# Shaping a minibinder for a bacterial lipocalin-like protein

The target is a bacterial lipocalin-like domain-containing protein.

Target sequence: MRESSLSLHPDLIGAWRLERFWYAWPDGRELEPLGECKGQLHYMANGYMSVQLVSCERQPLGMAPTDDQLVAAFREGFAYCGRWQWDSEREEVCHHLSLATIADWDEVTLVRRVTLEGDRLLLGTDAPNLQLPEGGFLTWLEWHRLATV

Starting binder: MNRIEELVDKIVNSEDKEERLKYIKELAEYVKENPEGNEVKFTKALSELSEEDINLLLYYVAKDKDLFKVLGRFFFYYFGAV

Modelled complex:
């Protein structure tokens, strides 16, 4: 198998703080499914990656949450880890998930278009997520590089 | 049968898109006005709707900041994370 166009992008290696997570429709509408949110994305030099996102409006559950509180809490965050690869021809990163908080996403490959400008990284889907007459929406995440600690 | 179940039944059994959209809007507004105690029921409702109707619901929710604040989080996992 030849993988000459696939590599690790050295400028992506590092830790990134989430600035914004949103959906965008062709008509210009946007929706932030977690509202104000925070997260970290890690691209490692050994080829592994991880990401976590959570709503800033999460509440502590305490010792005896109700079923509704548990469902709400589960929907206020998402995390996964796996391997990553850079495709220089398409300017895309592939995330090969090994584990996700939602098991349906175990072993899935996600492809994201990359725009990298210094310490600013924009990841987006390259095709709409749903088929609608008005068109589906694209998913976008904006990240900022974390300083070395 | 609770109100959410009634609305889902009407959506699923309506062939007319305008009629489905009417009930989809009623569902969104009901959950917005009654957020406590309906997380599980609304989650089940999403599992019973067609992909087209879920997208119509998301489209409607996206136009209104108050609907978005209450309902937006239900959709991010459906389409995959980042």
């Amino acid at each position: 198998m030849r993988e000459s166009s696939l590599s690790l992008h050295p400028d992506l290696i590092g830790a990134w703080r989430l600035e914004r997570f949103w959906y965008a429709w062709p008509d210009g509408r946007e929706l932030e499914p977690l509202g104000e949110c925070k997260g970290q994305l890690h691209y490692m030099a050994n080829g592994y990656m991880s990401v976590q996102l959570v709503s800033c409006e999460r509440q502590p559950l305490g010792m005896a949450p109700t079923d509704d509180q548990l469902v709400a809490a589960f929907r206020e965050g998402f995390a996964y880890c796996g391997r990553w690869q850079w495709d220089s021809e398409r300017e895309e990163v592939c995330h090969h998930l090994s584990l996700a908080t939602i098991a349906d996403w175990d072993e899935v490959t996600l492809v994201r278009r990359v725009t990298l400008e210094g310490d600013r990284l924009l990841l987006g889907t390259d095709a709409p997520n749903l088929q609608l007459p008005e068109g589906g929406f694209l998913t976008w995440l904006e990240w900022h590089r974390l300083a070395t600690v | 049968m609770n109100r959410i179940e009634e609305l889902v039944d009407k959506i699923v059994n309506s062939e007319d898109k305008e009629e489905r959209l009417k009930y989809i809007k009623e569902l969104a507004e009901y959950v917005k006005e009654n957020p406590e105690g309906n997380e599980v029921k609304f989650t089940k409702a999403l599992s019973e709707l067609s992909e087209e109707d879920i997208n119509l619901l998301l489209y409607y929710v996206a136009k209104d900041k108050d609907l978005f604040k209450v309902l937006g989080r239900f959709f991010f996992y459906y389409f995959g994370a980042v």

All structures and outcomes here are computed rather than measured, so real binding may differ.

## Helix 3 and the binder's C-terminal end

Round 1. Binder E39, in helix 3, rests against target D68, V71 and A72, with a backbone hydrogen bond to D68. What does the replacement E39Y do?

Prediction: Computed affinity holds about steady, so the starting design remains the incumbent, the best so far. Tyrosine keeps the same contacts, which suggests that they do not require glutamate in this design.

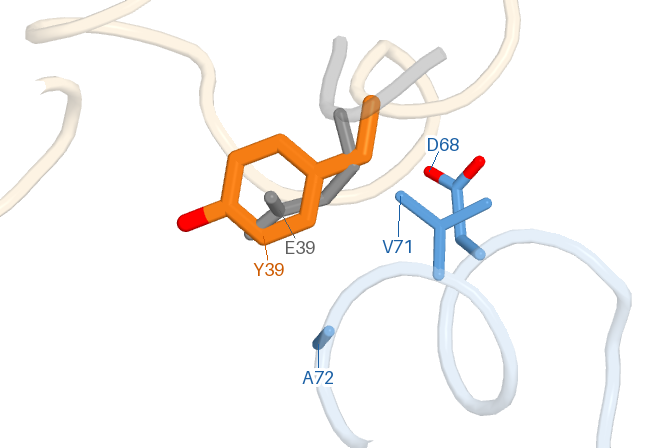
E39Y, with the old side chain in gray, the new one in orange, and target D68, V71 and A72 in blue. The close-ups each come from a single predicted structure, whose polar contacts are dashed; the discussion ignores those that don't recur across predictions.

Round 2. In helix 5, binder F76 touches target F21, P33, L34, R75, G77 and F78, and its backbone hydrogen-bonds to Y23. How does F76I fare?

Prediction: Modelled affinity rises, and F76I is carried forward. Isoleucine keeps only target F21, P33 and L34, while binder K63 gains a salt bridge to target E134. A smaller hydrophobic side chain may let the binder settle better.

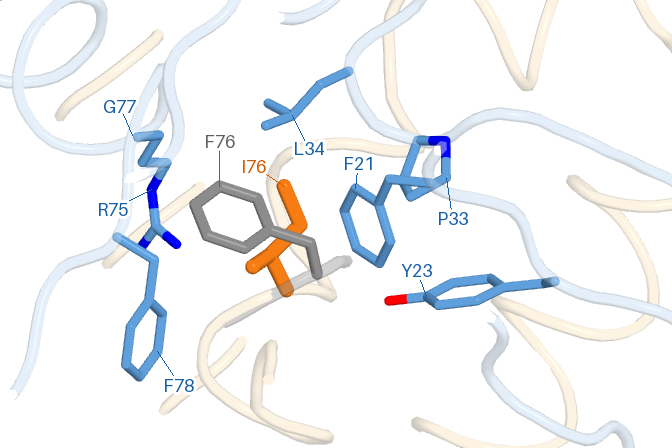
F76I beside target F21, P33, L34 and F78.

Round 3. The binder's terminal V82 now only grazes target V51, L53, Y80, R112 and L141. What follows from V82Y?

Prediction: Expected affinity falls. Tyrosine lies against target L110, R112, T139 and L141, but binder K63 loses its salt bridge. Accommodating the ring may shift the binder elsewhere.

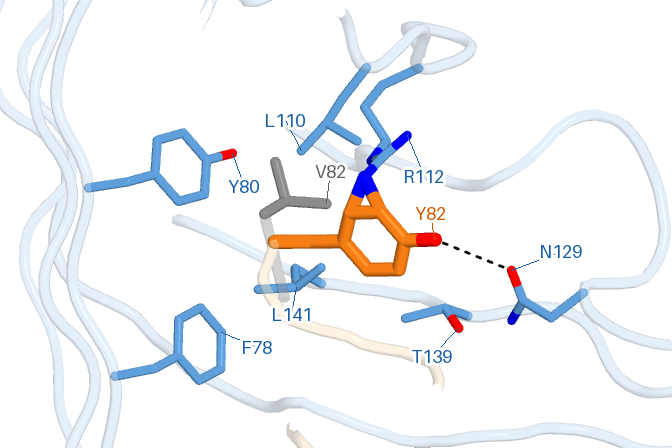
V82Y near target L110, R112, T139 and L141.

Round 4. Binder T43, in helix 3, hydrogen-bonds to target R75. What happens with T43Y?

Prediction: There is a fall in predicted affinity. The ring leans on R75 without that bond, so the short polar threonine seems the better partner.

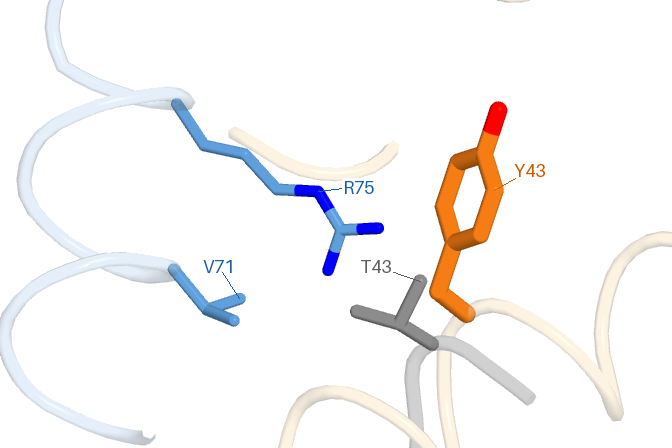
T43Y with target V71 and R75.

## The loop before helix 3, and helix 4

Round 5. Binder loop residue G37 brushes target D68, while N55 in helix 4 touches target L132. What comes of G37H+N55L?

Prediction: Computed affinity falls. The binder cannot be placed reliably, so no contacts explain the result, and neither replacement can be blamed alone.

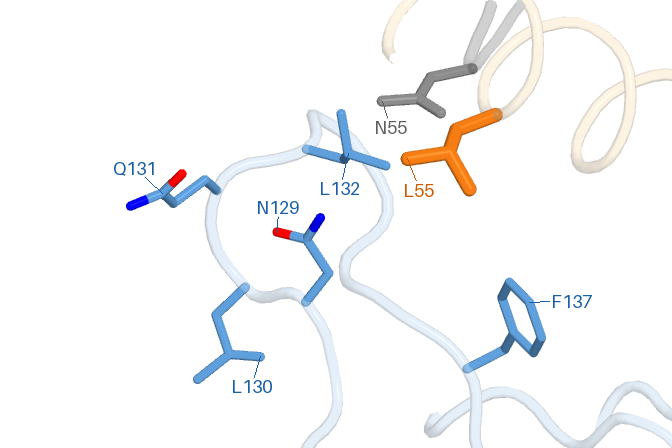
N55L near target L130, Q131 and L132.

Round 6. What if binder G37, at the edge of target D68, changes alone through G37K?

Prediction: Modelled affinity falls. Lysine finds no lasting partner, and binder E39 and V40 lose contacts in the target's D67–D68 patch. Glycine's flexibility may help seat the start of helix 3.

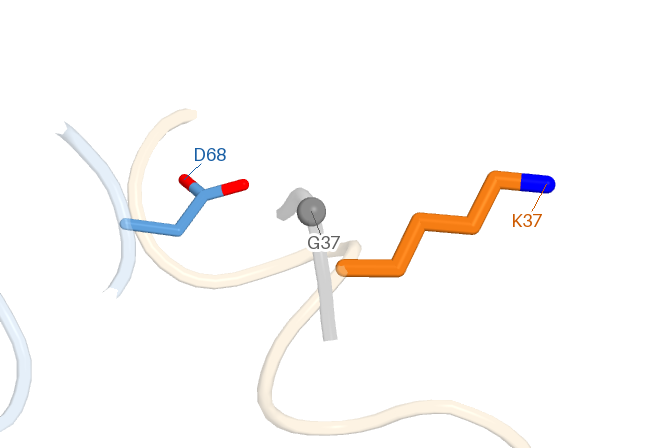
G37K beside target D68.

## Along helices 4 and 5

Round 7. Binder F74, in helix 5, lies against target R75 and hydrogen-bonds to it through the backbone. How does F74Y compare?

Prediction: Expected affinity rises, and the incumbent now carries F74Y+F76I. Tyrosine still touches R75, without the backbone bond, and binder R73 gains a salt bridge to target E76 as binder K63 loses its own. Aromatic rings suit arginine's flat charged group, but the contacts do not explain the hydroxyl's advantage.

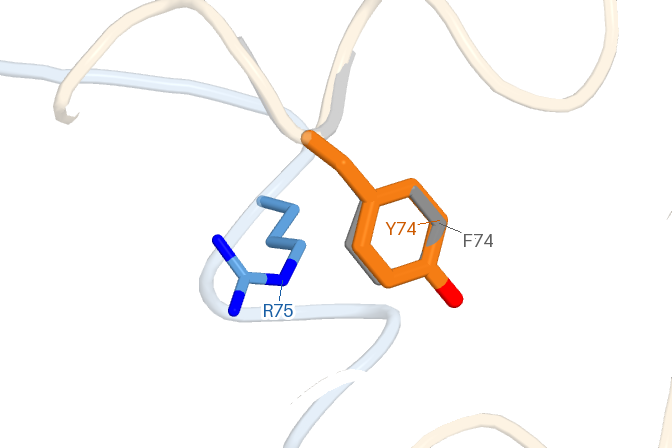
F74Y with target R75.

Round 8. Binder A62, in helix 4, touches target W25 and makes a backbone hydrogen bond to R29. Binder A81, in helix 5, skims target F21, Y23, W105 and T139. What does A62S+A81D do?

Prediction: Computed affinity hardly moves, and neither replacement is kept. Serine preserves alanine's contacts, while aspartate adds a salt bridge to target R112 and a hydrogen bond to T139. The cost of stripping water from the charge may offset those gains.

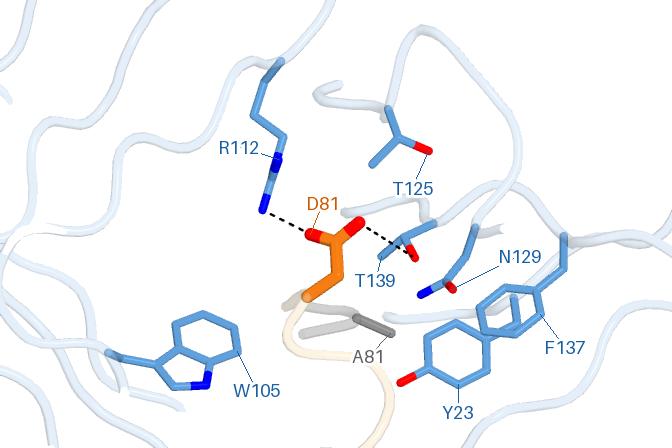
A81D near target W105, R112 and T139.

Round 9. Binder G72, in helix 5, makes only glancing contact with target P33. Where does G72K lead?

Prediction: It brings a fall in modelled affinity. Lysine reaches target P33, L34 and G35 and pairs with E57, but binder N55 and A62 lose hydrogen bonds to target Q131 and R29, respectively. The added bulk may displace helix 4.

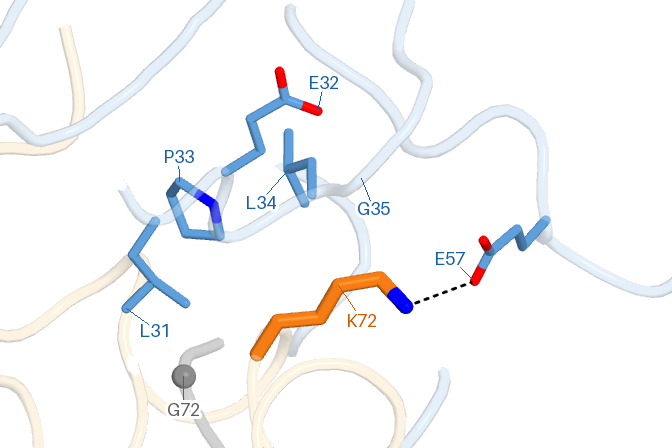
G72K beside target P33, L34, G35 and E57.

## Helix 3 at the target's acidic patch

Round 10. Binder E39 still touches target D68, V71 and A72, with its backbone bonded to D68 and the two negative charges close together. What does E39Y do in this incumbent?

Prediction: Expected affinity falls sharply. Tyrosine keeps those neighbours but loses the backbone bond, and binder N55, F68 and Y77 also shed contacts. The same replacement was neutral in round 1, where that bond survived, so the bond may matter more than relieving charge repulsion.

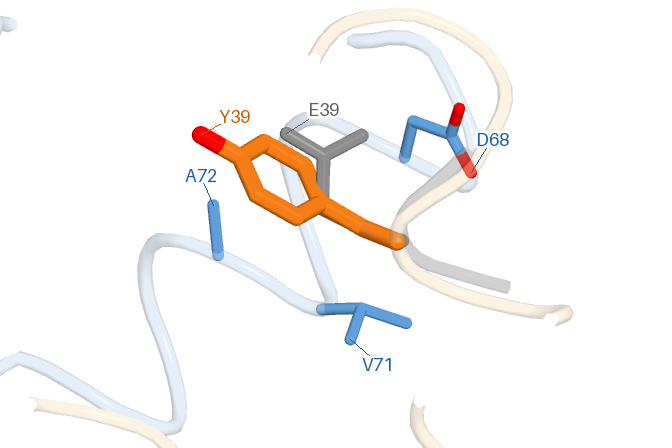
E39Y with target D68, V71 and A72.

Round 11. Binder V40 sits against target D67 and D68, with its own backbone hydrogen bond to D68. What about V40R?

Prediction: Computed affinity falls steeply. Arginine forms a salt bridge with D67, but binder positions 39 and 40 both lose their packing and backbone bonds to D68. Compact valine probably permits a close approach that arginine disrupts.

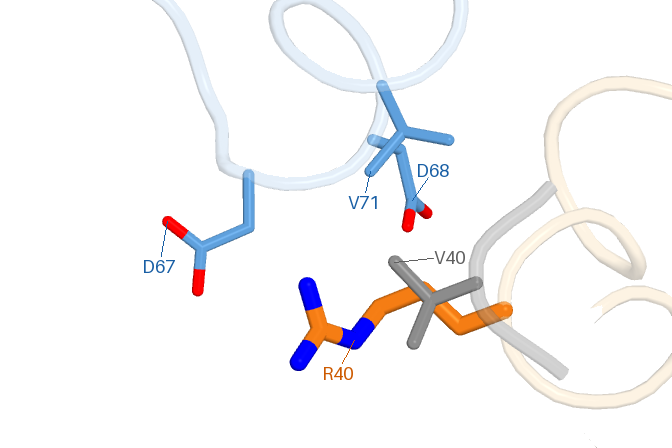
V40R near target D67, D68 and V71.

## Helices 4 and 5 at target R75 and the aromatic surface

Round 12. Binder Y74 rests on target R75. What is the effect of Y74Q?

Prediction: A large fall in modelled affinity follows. Glutamine touches R75 and even hydrogen-bonds to it, but binder E39 and V40 lose some packing. A broad ring here may help hold helix 3 in position.

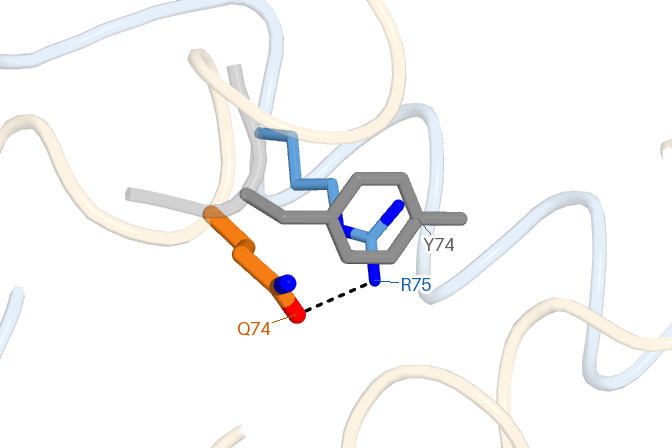
Y74Q beside target R75.

Round 13. Binder R73, in helix 5, forms a salt bridge with target E76. How does R73Y turn out?

Prediction: Expected affinity falls. Tyrosine contacts target F74, R75 and I102, but the bridge disappears and binder Y77 loses target F74 and F78. The two tyrosines may compete for one hydrophobic patch.

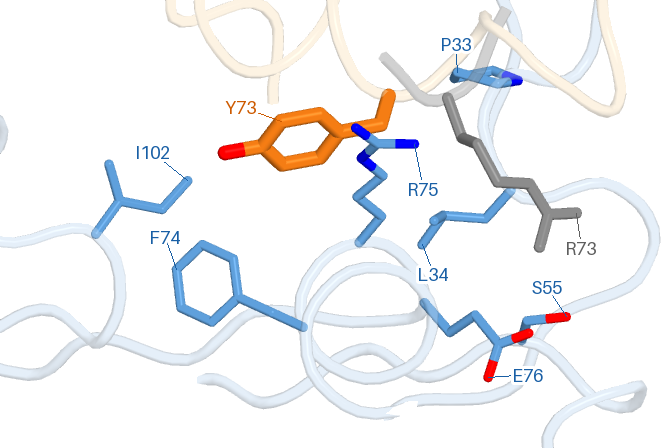
R73Y near target F74, R75, E76 and I102.

Round 14. Binder F68, in helix 5, spans target Y23, W25, L31, E32 and P33. What does F68W change?

Prediction: Computed affinity falls. Tryptophan retains only Y23 and L31, suggesting that its larger ring fits this surface less well.

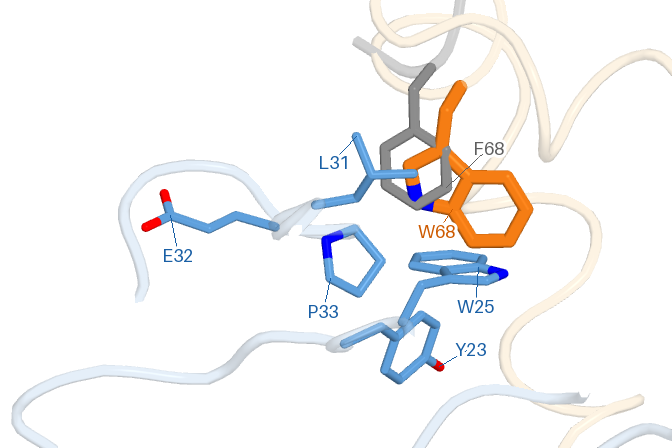
F68W with target Y23, W25, L31, E32 and P33.

Round 15. Binder Y74 contacts target R75, and binder A81 lightly meets target F21, Y23, W105 and T139. What results from Y74F+A81D?

Prediction: With this pair, modelled affinity falls. Phenylalanine regains its backbone bond to R75, and aspartate hydrogen-bonds to target N129 and T139 without bridging to R112. Rounds 7 and 8 point to Y74F as the likelier cause, though A81D may contribute.

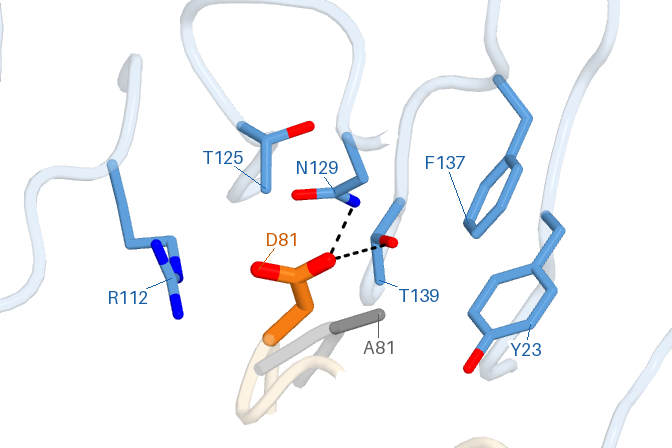
A81D beside target R112, T125, N129 and T139.

Round 16. Binder L58, in helix 4, touches target L132, and binder F79, in helix 5, touches target N129 and Q131. How does L58F+F79V fare?

Prediction: Expected affinity rises, and both replacements are kept. F58 spreads across target Y23, W25, L130, L132 and F137, while V79 meets Y23, L130 and F137. Binder K63 also regains its bridge to target E134. The pair probably fills this hydrophobic patch better, though neither replacement was tested alone.

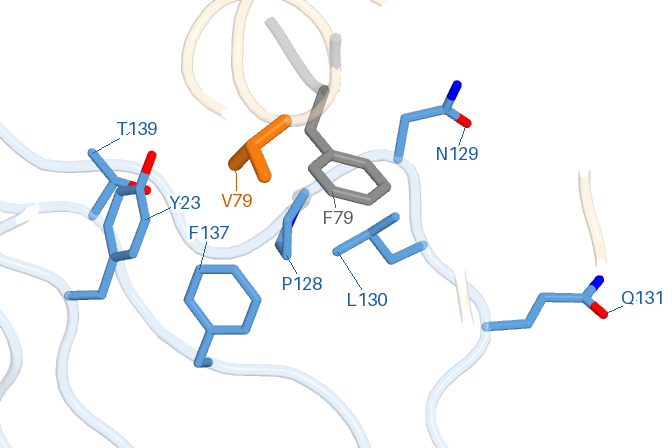
F79V near target Y23, N129, L130, Q131 and F137.

## The whole interface

The best design carries L58F+F74Y+F76I+F79V, and its predicted affinity is far above that of the start.

Final binder: MNRIEELVDKIVNSEDKEERLKYIKELAEYVKENPEGNEVKFTKALSELSEEDINLLFYYVAKDKDLFKVLGRYFIYYVGAV

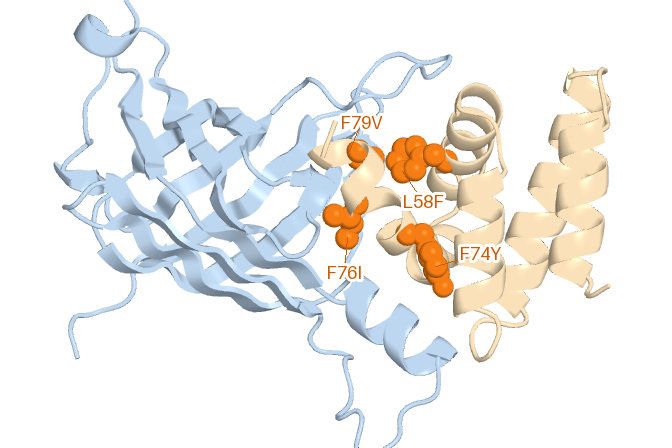
The final complex, with the target in pale blue, the binder in pale orange, and side chains that differ from the start as orange spheres.

The predictions favor a hydrophobic core with well-matched side-chain sizes. Binder F58 and V79 together cover target Y23, L130 and F137. Phenylalanine at binder position 68 and isoleucine at 76 flank target P33, while binder Y77, never varied, lies against target F74, F78, I102 and W105.

Around that core, they favor tyrosine at binder position 74 and hydrogen-bonding threonine at 43, both facing target R75, with arginine at 73 near target E57 and E76. Binder G37, E39 and V40 appear to support the backbone hydrogen bonds to target D68.

The predictions weigh against extra bulk at binder positions 37, 40, 43, 68, 72 and 82, against tyrosine at 39 or 73, and against losing the ring at 74. They also disfavor a new salt bridge that comes at the cost of existing packing or backbone bonds.